# Side-chain swaps in a nanobody against a Tsi6 domain-containing protein

The starting design is a 121-residue nanobody (VHH), modeled with all three CDR loops against a largely helical face of a Tsi6 domain-containing protein from Gammaproteobacteria.

Target sequence: MDAKIAVELVCASLLGEHSIPVKIRTRDRVTEEEVNELFLAIDFLIRHYREQDAVPKNLALAFVDIYAGFSVAEGFYSEDEIKRYEAIGITLQEKAYDLFEGV

Starting nanobody: QVQLVESGGGVVQPGRSLRLSCAASGFTDTPVYMGWYRQAPGKQRELVARILLFLDETNYADSVKGRFTISRDNSKNTMYLQMNSLKPEDTAVYYCAARSVDEGYNFYDYWGQGTQVTVSS

Backbone model:
Amino acid sequence: MDAKIAVELVCASLLGEHSIPVKIRTRDRVTEEEVNELFLAIDFLIRHYREQDAVPKNLALAFVDIYAGFSVAEGFYSEDEIKRYEAIGITLQEKAYDLFEGV
Amino acid sequence: QVQLVESGGGVVQPGRSLRLSCAASGFTDTPVYMGWYRQAPGKQRELVARILLFLDETNYADSVKGRFTISRDNSKNTMYLQMNSLKPEDTAVYYCAARSVDEGYNFYDYWGQGTQVTVSS
């Protein structure tokens, strides 16, 4: 039951019209709380899929464009915010490796 | 149709306790989270407590930690807020809230009608 919810949350957070990458591009607020919720959902899914050799395609798709989604142009954000968004992207890529790692 | 119905509000003296209930119905998928918000006169609505349902993880506002406890009863589809050691600054309308997502990656927010809690001598 909880895995379906976690997959939908990850996809909504990374692919949807109100996703974090969209908020970054539109200068909408990205709270620490929503980032933490995303990380917790991914960590749950890492444990959930650890003994399985497949994941849903929508979950896999959510991680395809992380680098582009979290790299921001100079002049739109402070140096600290650019570093923050890049760090989130790096963390997401590390979690993607853990999520898709073979059995 | 999703409905959230609060109950348990009232007028109490400082130091006393109240327990709020939120009966939830009409969800086709389990929400991402459920929780309690409050809005005092002249102030913005603020988070009080919530549960992330996929992980059973709770989160509290600093002003209520150690005094308030959120819990739920899955058999009754009901969420509770136990409010102990109430202070006048806890006076507010308390709202039950939930957030869900669907397969189209849309977020949906649901709110109850609110229940008044008044703490005064």
């Amino acid at each position: 039951m909880d895995a379906k919810i976690a997959v939908e949350l990850v996809c909504a957070s990374l692919l949807g019209e109100h996703s974090i990458p969209v908020k970054i591009r539109t200068r909408d607020r990205v709270t620490e709380e929503e980032v933490n919720e995303l990380f917790l959902a991914i960590d749950f899914l890492i444990r959930h899929y650890r003994e399985q050799d497949a994941v849903p395609k929508n979950l896999a798709l959510a991680f395809v464009d992380i680098y582009a989604g979290f790299s921001v142009a100079e002049g739109f954000y402070s140096e600290d915010e650019i570093k923050r968004y890049e760090a989130i992207g790096i963390t997401l890529q590390e979690k993607a490796y853990d999520l898709f790692e073979g059995v | 149709q999703v409905q959230l119905v609060e109950s348990g509000g009232g007028v109490v003296q400082p130091g006393r306790s109240l327990r709020l209930s939120c009966a939830a119905s009409g969800f086709t998928d389990t929400p991402v989270y459920m929780g309690w918000y409050r809005q005092a006169p002249g102030k913005q609505r603020e988070l009080v407590a919530r549960i992330l349902l996929f992980l059973d993880e709770t989160n509290y506002a600093d002003s209520v930690k150690g005094r308030f406890t959120i819990s739920r009863d899955n058999s009754k589809n009901t969420m509770y807020l136990q409010m102990n050691s109430l202070k006048p600054e806890d006076t507010a309308v308390y709202y039950c809230a939930a957030r869900s997502v669907d397969e189209g990656y849309n977020f949906y927010d649901y709110w109850g009608q609110g229940t008044q809690v008044t703490v005064s001598s």

Numbering runs sequentially along each chain, with no antibody scheme. In CDR1, Thr30 and Val32 rest on target Ile5 and Leu9, respectively. In CDR2, Phe54 lies across target Ile5, Leu9 and Ala41, while Leu55 meets target Leu40 and Phe44. Binder Leu52 leans on target Glu37, and binder Arg50 forms salt bridges with target Glu33 and Glu37.

In CDR3, Tyr105 covers target Cys11, Ala12 and Leu15, and Phe107 sits on target Leu9 and Ala12. Binder Val101 touches target Glu8, which also has the like-charged binder Glu103 nearby.

All structures here, and all calls on whether a swap strengthens, weakens or preserves binding, are computed rather than measured. Each design is compared with its parent, the best design up to that point.

## V101N

The predicted effect of V101N on affinity is detrimental. In the parent, binder Val101 rests against target Glu8. The asparagine variant cannot be placed reliably, so there are no new contacts to compare. A compact nonpolar group may simply fit against this helix better than an amide that prefers water. Val101 stays.

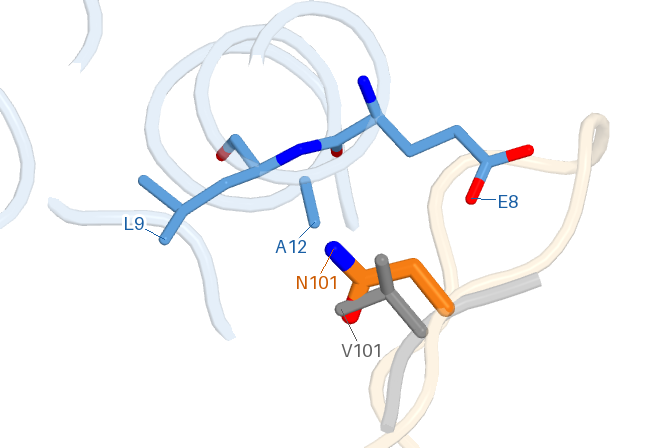
V101N near target Glu8, Leu9 and Ala12, with the old side chain in gray, the new one in orange and target residues in blue. Only one of the repeated predictions is pictured each time, with dashes for its possible hydrogen bonds; the description keeps to bonds found in a majority of the models.

## Y105V

The Y105V variant is predicted to bind less tightly than the parent. Binder Tyr105 spreads its ring over target Cys11, Ala12 and Leu15, whereas the valine version yields no trustworthy arrangement. Valine is hydrophobic too, so the probable problem is reach: a short, branched side chain cannot cover the same patch. Tyr105 is retained.

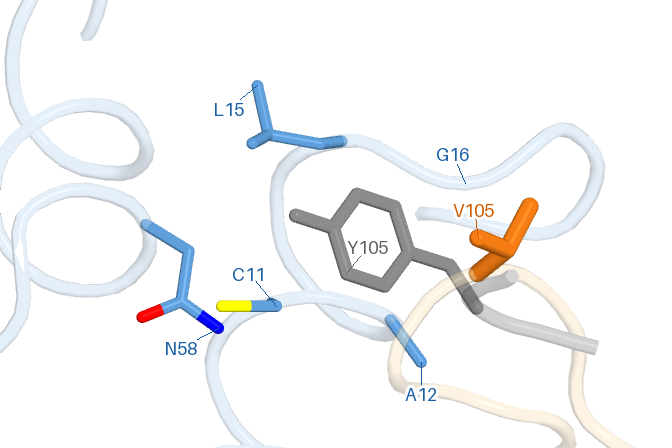
Y105V with target Cys11, Ala12, Leu15, Gly16 and Asn58.

## L55N

L55N is flagged for a large predicted gain in affinity. Binder Leu55 presses on target Leu40 and Phe44, while Asn55 only grazes Phe44. Contacts appear elsewhere, though: binder Phe54 reaches target Leu40, binder Leu53 meets target Ile5, and binder Thr30 meets target Glu8. Binder Glu103 also no longer sits close to that glutamate.

One reading is that leucine, despite its suitable chemistry, props the loop in an awkward position, and asparagine lets its neighbors settle. L55N becomes the parent.

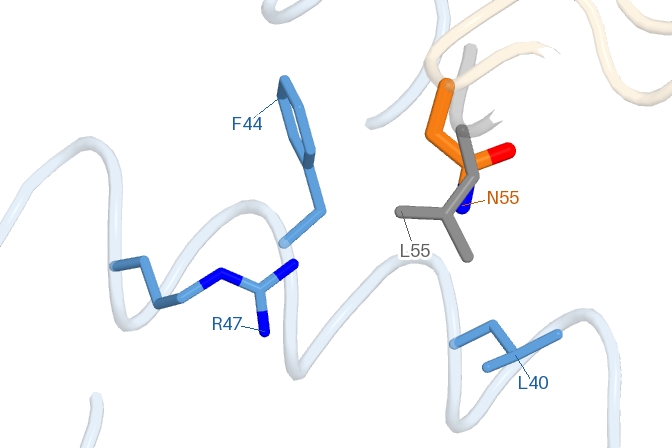
L55N with target Leu40, Phe44 and Arg47.

## E57D

When E57D is modeled, it appears to enhance binding. Glu57 in CDR2 hardly reaches target Leu40, but Asp57 sits against it. The charge is unchanged and the side chain is one methylene shorter, so the benefit plausibly comes from a neater fit or reduced flexibility. The parent now carries L55N/E57D.

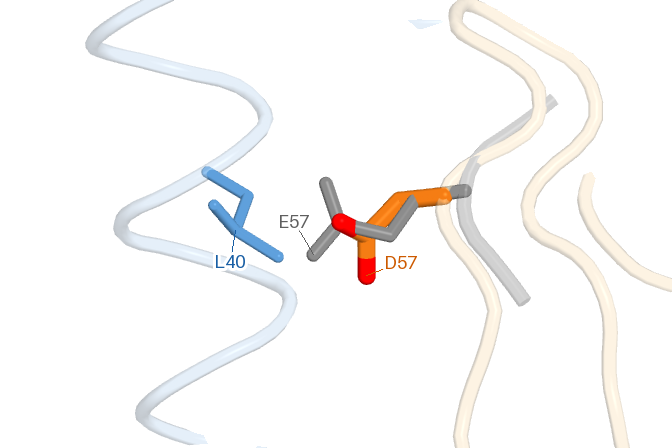
E57D beside target Leu40.

## V101K

With V101K on the binder, predicted affinity falls far below the parent's. Binder Val101 now contacts both Glu8 and Ala12 of the target, and the lysine variant has no dependable placement. A positive charge near a glutamate looks attractive on paper, but both lysine and asparagine fare worse than valine. That suggests a snug site suited to a small nonpolar group, and Val101 is kept.

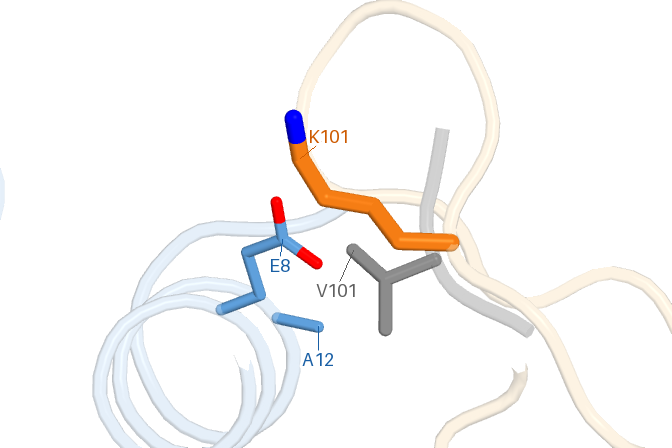
V101K beside target Glu8 and Ala12.

## F107T

If F107T is made, affinity is expected to decrease. Binder Phe107 lies on target Leu9 and Ala12. Thr107 gives up that packing and instead hydrogen-bonds to target His18, including through the backbone. Polar contacts must compete with water, and these apparently do not repay the loss of the ring. The parent keeps Phe107.

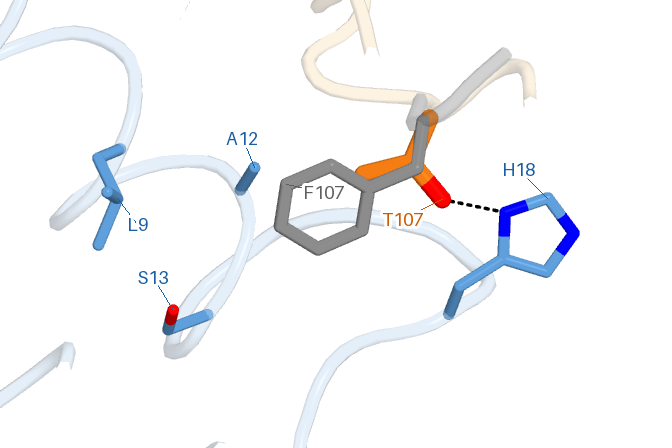
F107T with target Leu9, Ala12, Ser13 and His18.

## Y33K

The expected effect of Y33K on affinity is beneficial. Tyr33 in CDR1 has no consistent partner, whereas Lys33 lies along target Glu37 and forms a salt bridge with it. Binder Leu52 also picks up target Leu40, although binder Phe107 loses target Leu9.

The gain probably comes from turning an idle position into a charge partner for the target's acidic patch. The parent becomes Y33K/L55N/E57D.

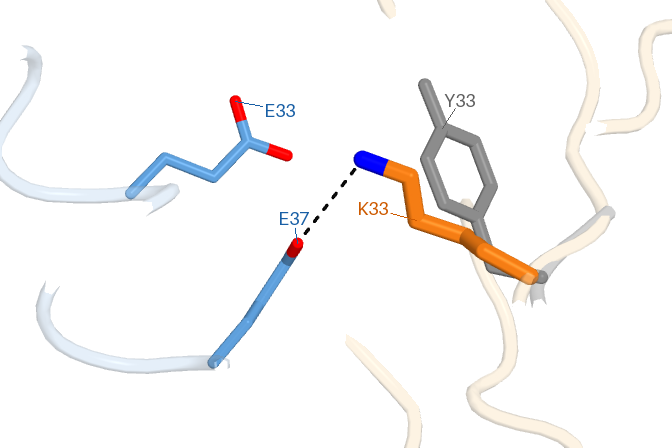
Y33K beside target Glu33 and Glu37.

## T30M

The T30M variant is predicted to bind about as well as the parent. Threonine and methionine at this CDR1 position both rest on target Ile5. The longer, greasier side chain finds no additional partner, which may be why it brings no advantage. Thr30 stays.

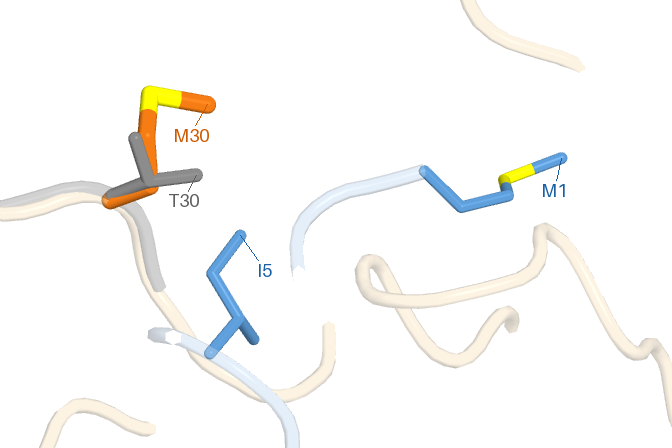
T30M beside target Met1 and Ile5.

## N106R

N106R is flagged as neutral for predicted affinity. Binder Asn106 contacts target Glu17 and hydrogen-bonds to its backbone. Arg106 loses that bond but lies against target Glu17 and His18, while binder Phe107 gains a backbone hydrogen bond to the same histidine. This looks like an even trade along the target loop, and the parent is unchanged.

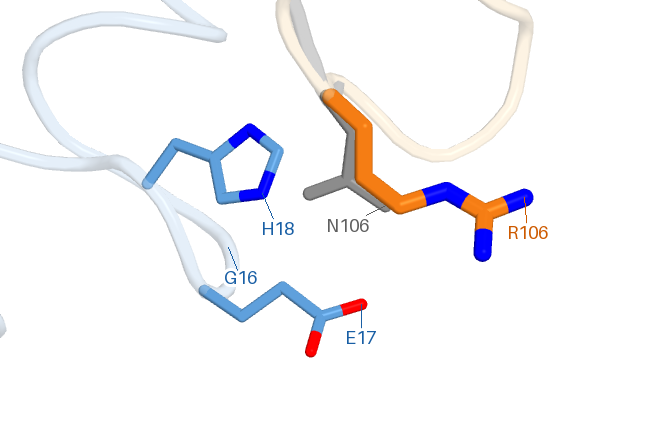
N106R with target Gly16, Glu17 and His18.

## L52Y

When L52Y is modeled, it appears to impair binding. Binder Tyr52 keeps the leucine's contacts with target Glu37 and Leu40 and adds a hydrogen bond to Glu37. Binder Asp57 and Phe107 also regain contact with target Leu40 and Leu9, respectively.

However, target Glu37 loses its salt bridge with binder Arg50 and its packing with binder Lys33, and binder Asn106 loses its bond to the backbone of target Glu17. The bulky ring seems to disturb interactions worth more than those it adds, so Leu52 stays.

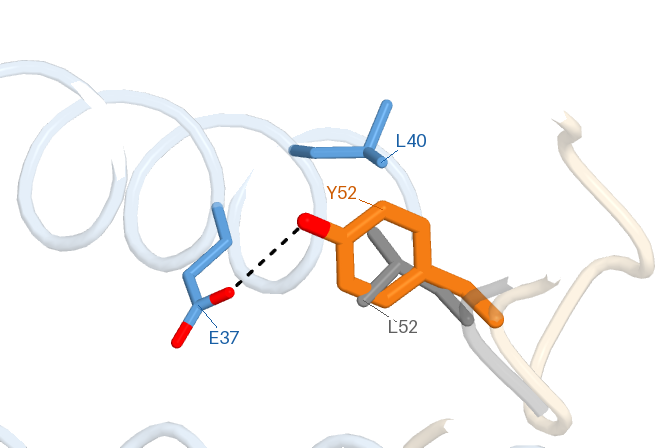
L52Y beside target Glu37 and Leu40.

## L53I

With L53I on the binder, computed affinity roughly matches the parent's. Both isomers sit against target Ile5, suggesting that this hydrophobic contact is indifferent to where the side chain branches. The swap is not carried forward.

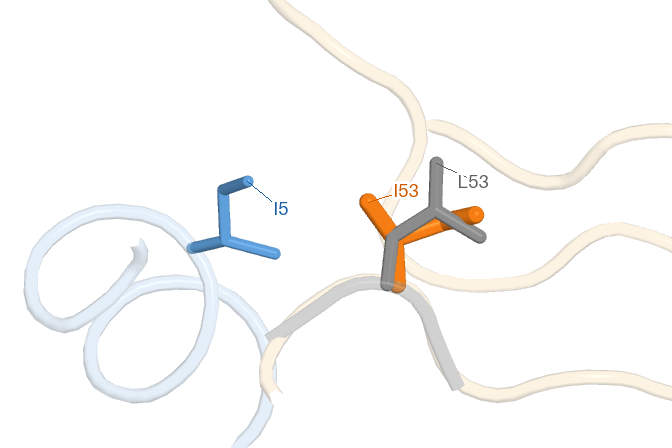
L53I beside target Ile5.

## N106K

If N106K is made, affinity is expected to stay put. Binder Lys106 contacts target Glu17 and His18, replacing the asparagine's hydrogen bond to the Glu17 backbone with a salt bridge to its side chain. As with arginine, the new interactions seem only to offset the one lost. Asn106 remains.

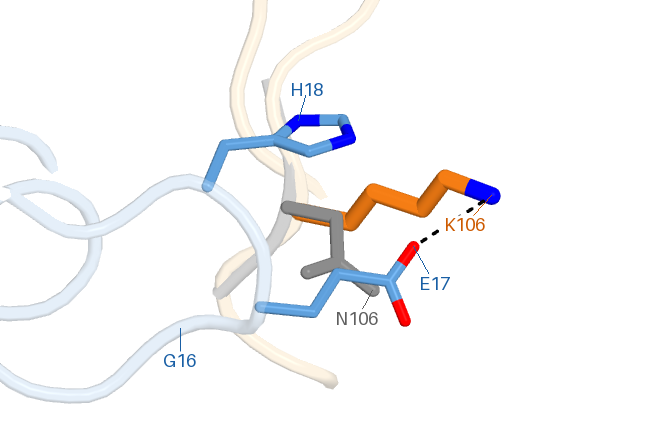
N106K with target Gly16, Glu17 and His18.

## D29H

No real effect on affinity is expected from D29H. Binder Asp29 forms a salt bridge with target Lys4 but also sits near the negative charge of target Glu8. His29 merely brushes that glutamate. Removing an attraction and a repulsion together plausibly cancels out, and the parent keeps Asp29.

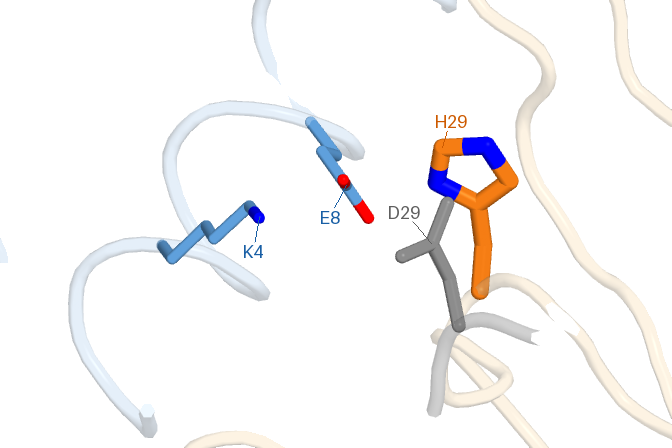
D29H beside target Lys4 and Glu8.

## P31I

The P31I variant is predicted to hold the target about as tightly as the parent does. Either residue at this CDR1 position makes only glancing contact with target Ile5. Binder Thr30 loses its own contact with that isoleucine at no evident cost, so this stretch of the loop seems forgiving. Pro31 stays.

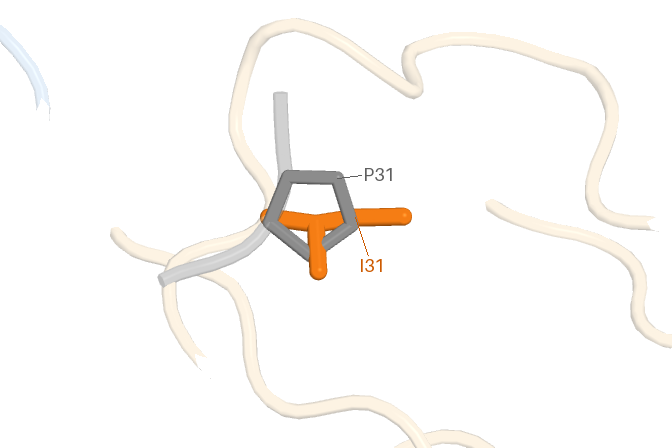
P31I on the binder, with no target residue close enough to be drawn.

## E103S

E103S is flagged as leaving predicted affinity about the same. Binder Glu103 has no persistent target contact in this parent, and neither does Ser103. Its closeness to target Glu8 ended with L55N, so there may be little repulsion left to relieve. A new hydrogen bond from binder Thr30 to target Lys4 brings no apparent benefit, and the swap is dropped.

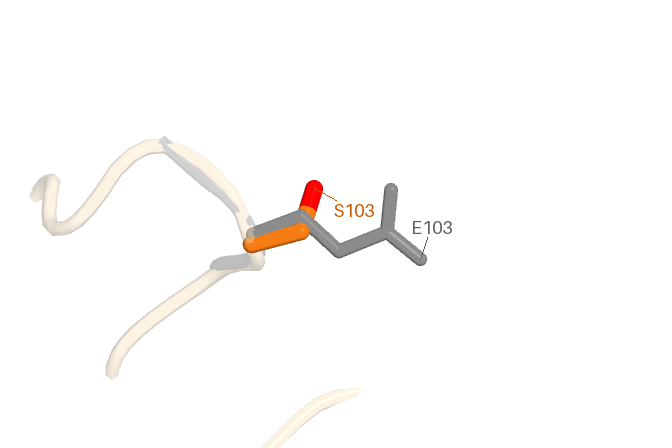
E103S on the binder, with no target residue near enough to show.

## K33R

As modeled, K33R appears to leave binding unaffected. Binder Lys33 both lies against and pairs with target Glu37. Arg33 forms salt bridges with target Glu33 and Glu37 but gives up the packing, and binder Leu52 loses target Leu40. Either positive side chain seems to serve here, and Lys33 is kept.

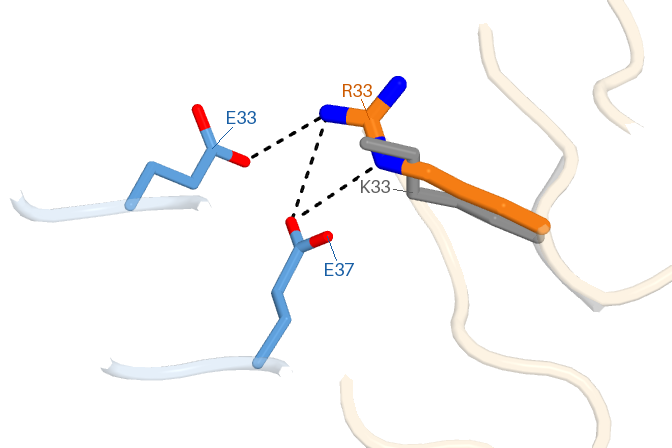
K33R beside target Glu33 and Glu37.

## The resulting design

The best design overall is Y33K/L55N/E57D. It is predicted to bind far better than the start, and its interface is modeled with confidence.

Final nanobody: QVQLVESGGGVVQPGRSLRLSCAASGFTDTPVKMGWYRQAPGKQRELVARILLFNDDTNYADSVKGRFTISRDNSKNTMYLQMNSLKPEDTAVYYCAARSVDEGYNFYDYWGQGTQVTVSS

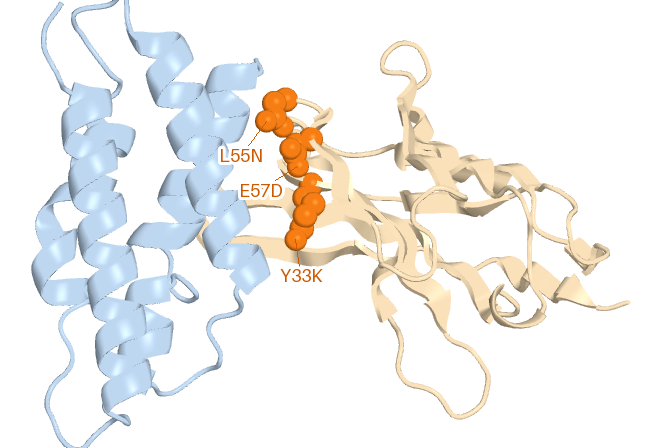
The whole final complex, with the target in pale blue, the binder in pale orange and the Y33K/L55N/E57D side chains as orange spheres.

## What this target wants from a binder

The predictions favor nonpolar cover over the target's helices. Binder Phe54, never itself varied, ends up spanning target Ile5, Ala6, Leu9, Leu40, Ala41 and Phe44. In CDR3, the preference is for compact Val101 against target Glu8 and Ala12, aromatic Tyr105 over target Cys11, Ala12 and Leu15, and aromatic Phe107 on target Ala12. The tyrosine also hydrogen-bonds to target Asn58 in the final model.

Around target Glu37, they favor positive charge: lysine or arginine at binder position 33, alongside Arg50 and a moderately sized Leu52. Further along CDR2, asparagine is strongly preferred to leucine at 55, and aspartate is preferred to glutamate at 57, although the aspartate's contact with target Leu40 does not persist in the final model. Binder positions 29, 30, 31, 53, 103 and 106 tolerate the swaps tried without improving.

The predictions argue against polar or long charged side chains at binder position 101, small replacements for the rings at 105 and 107, and a bulky tyrosine at 52. A new hydrogen bond or salt bridge is best weighed against the contacts it displaces.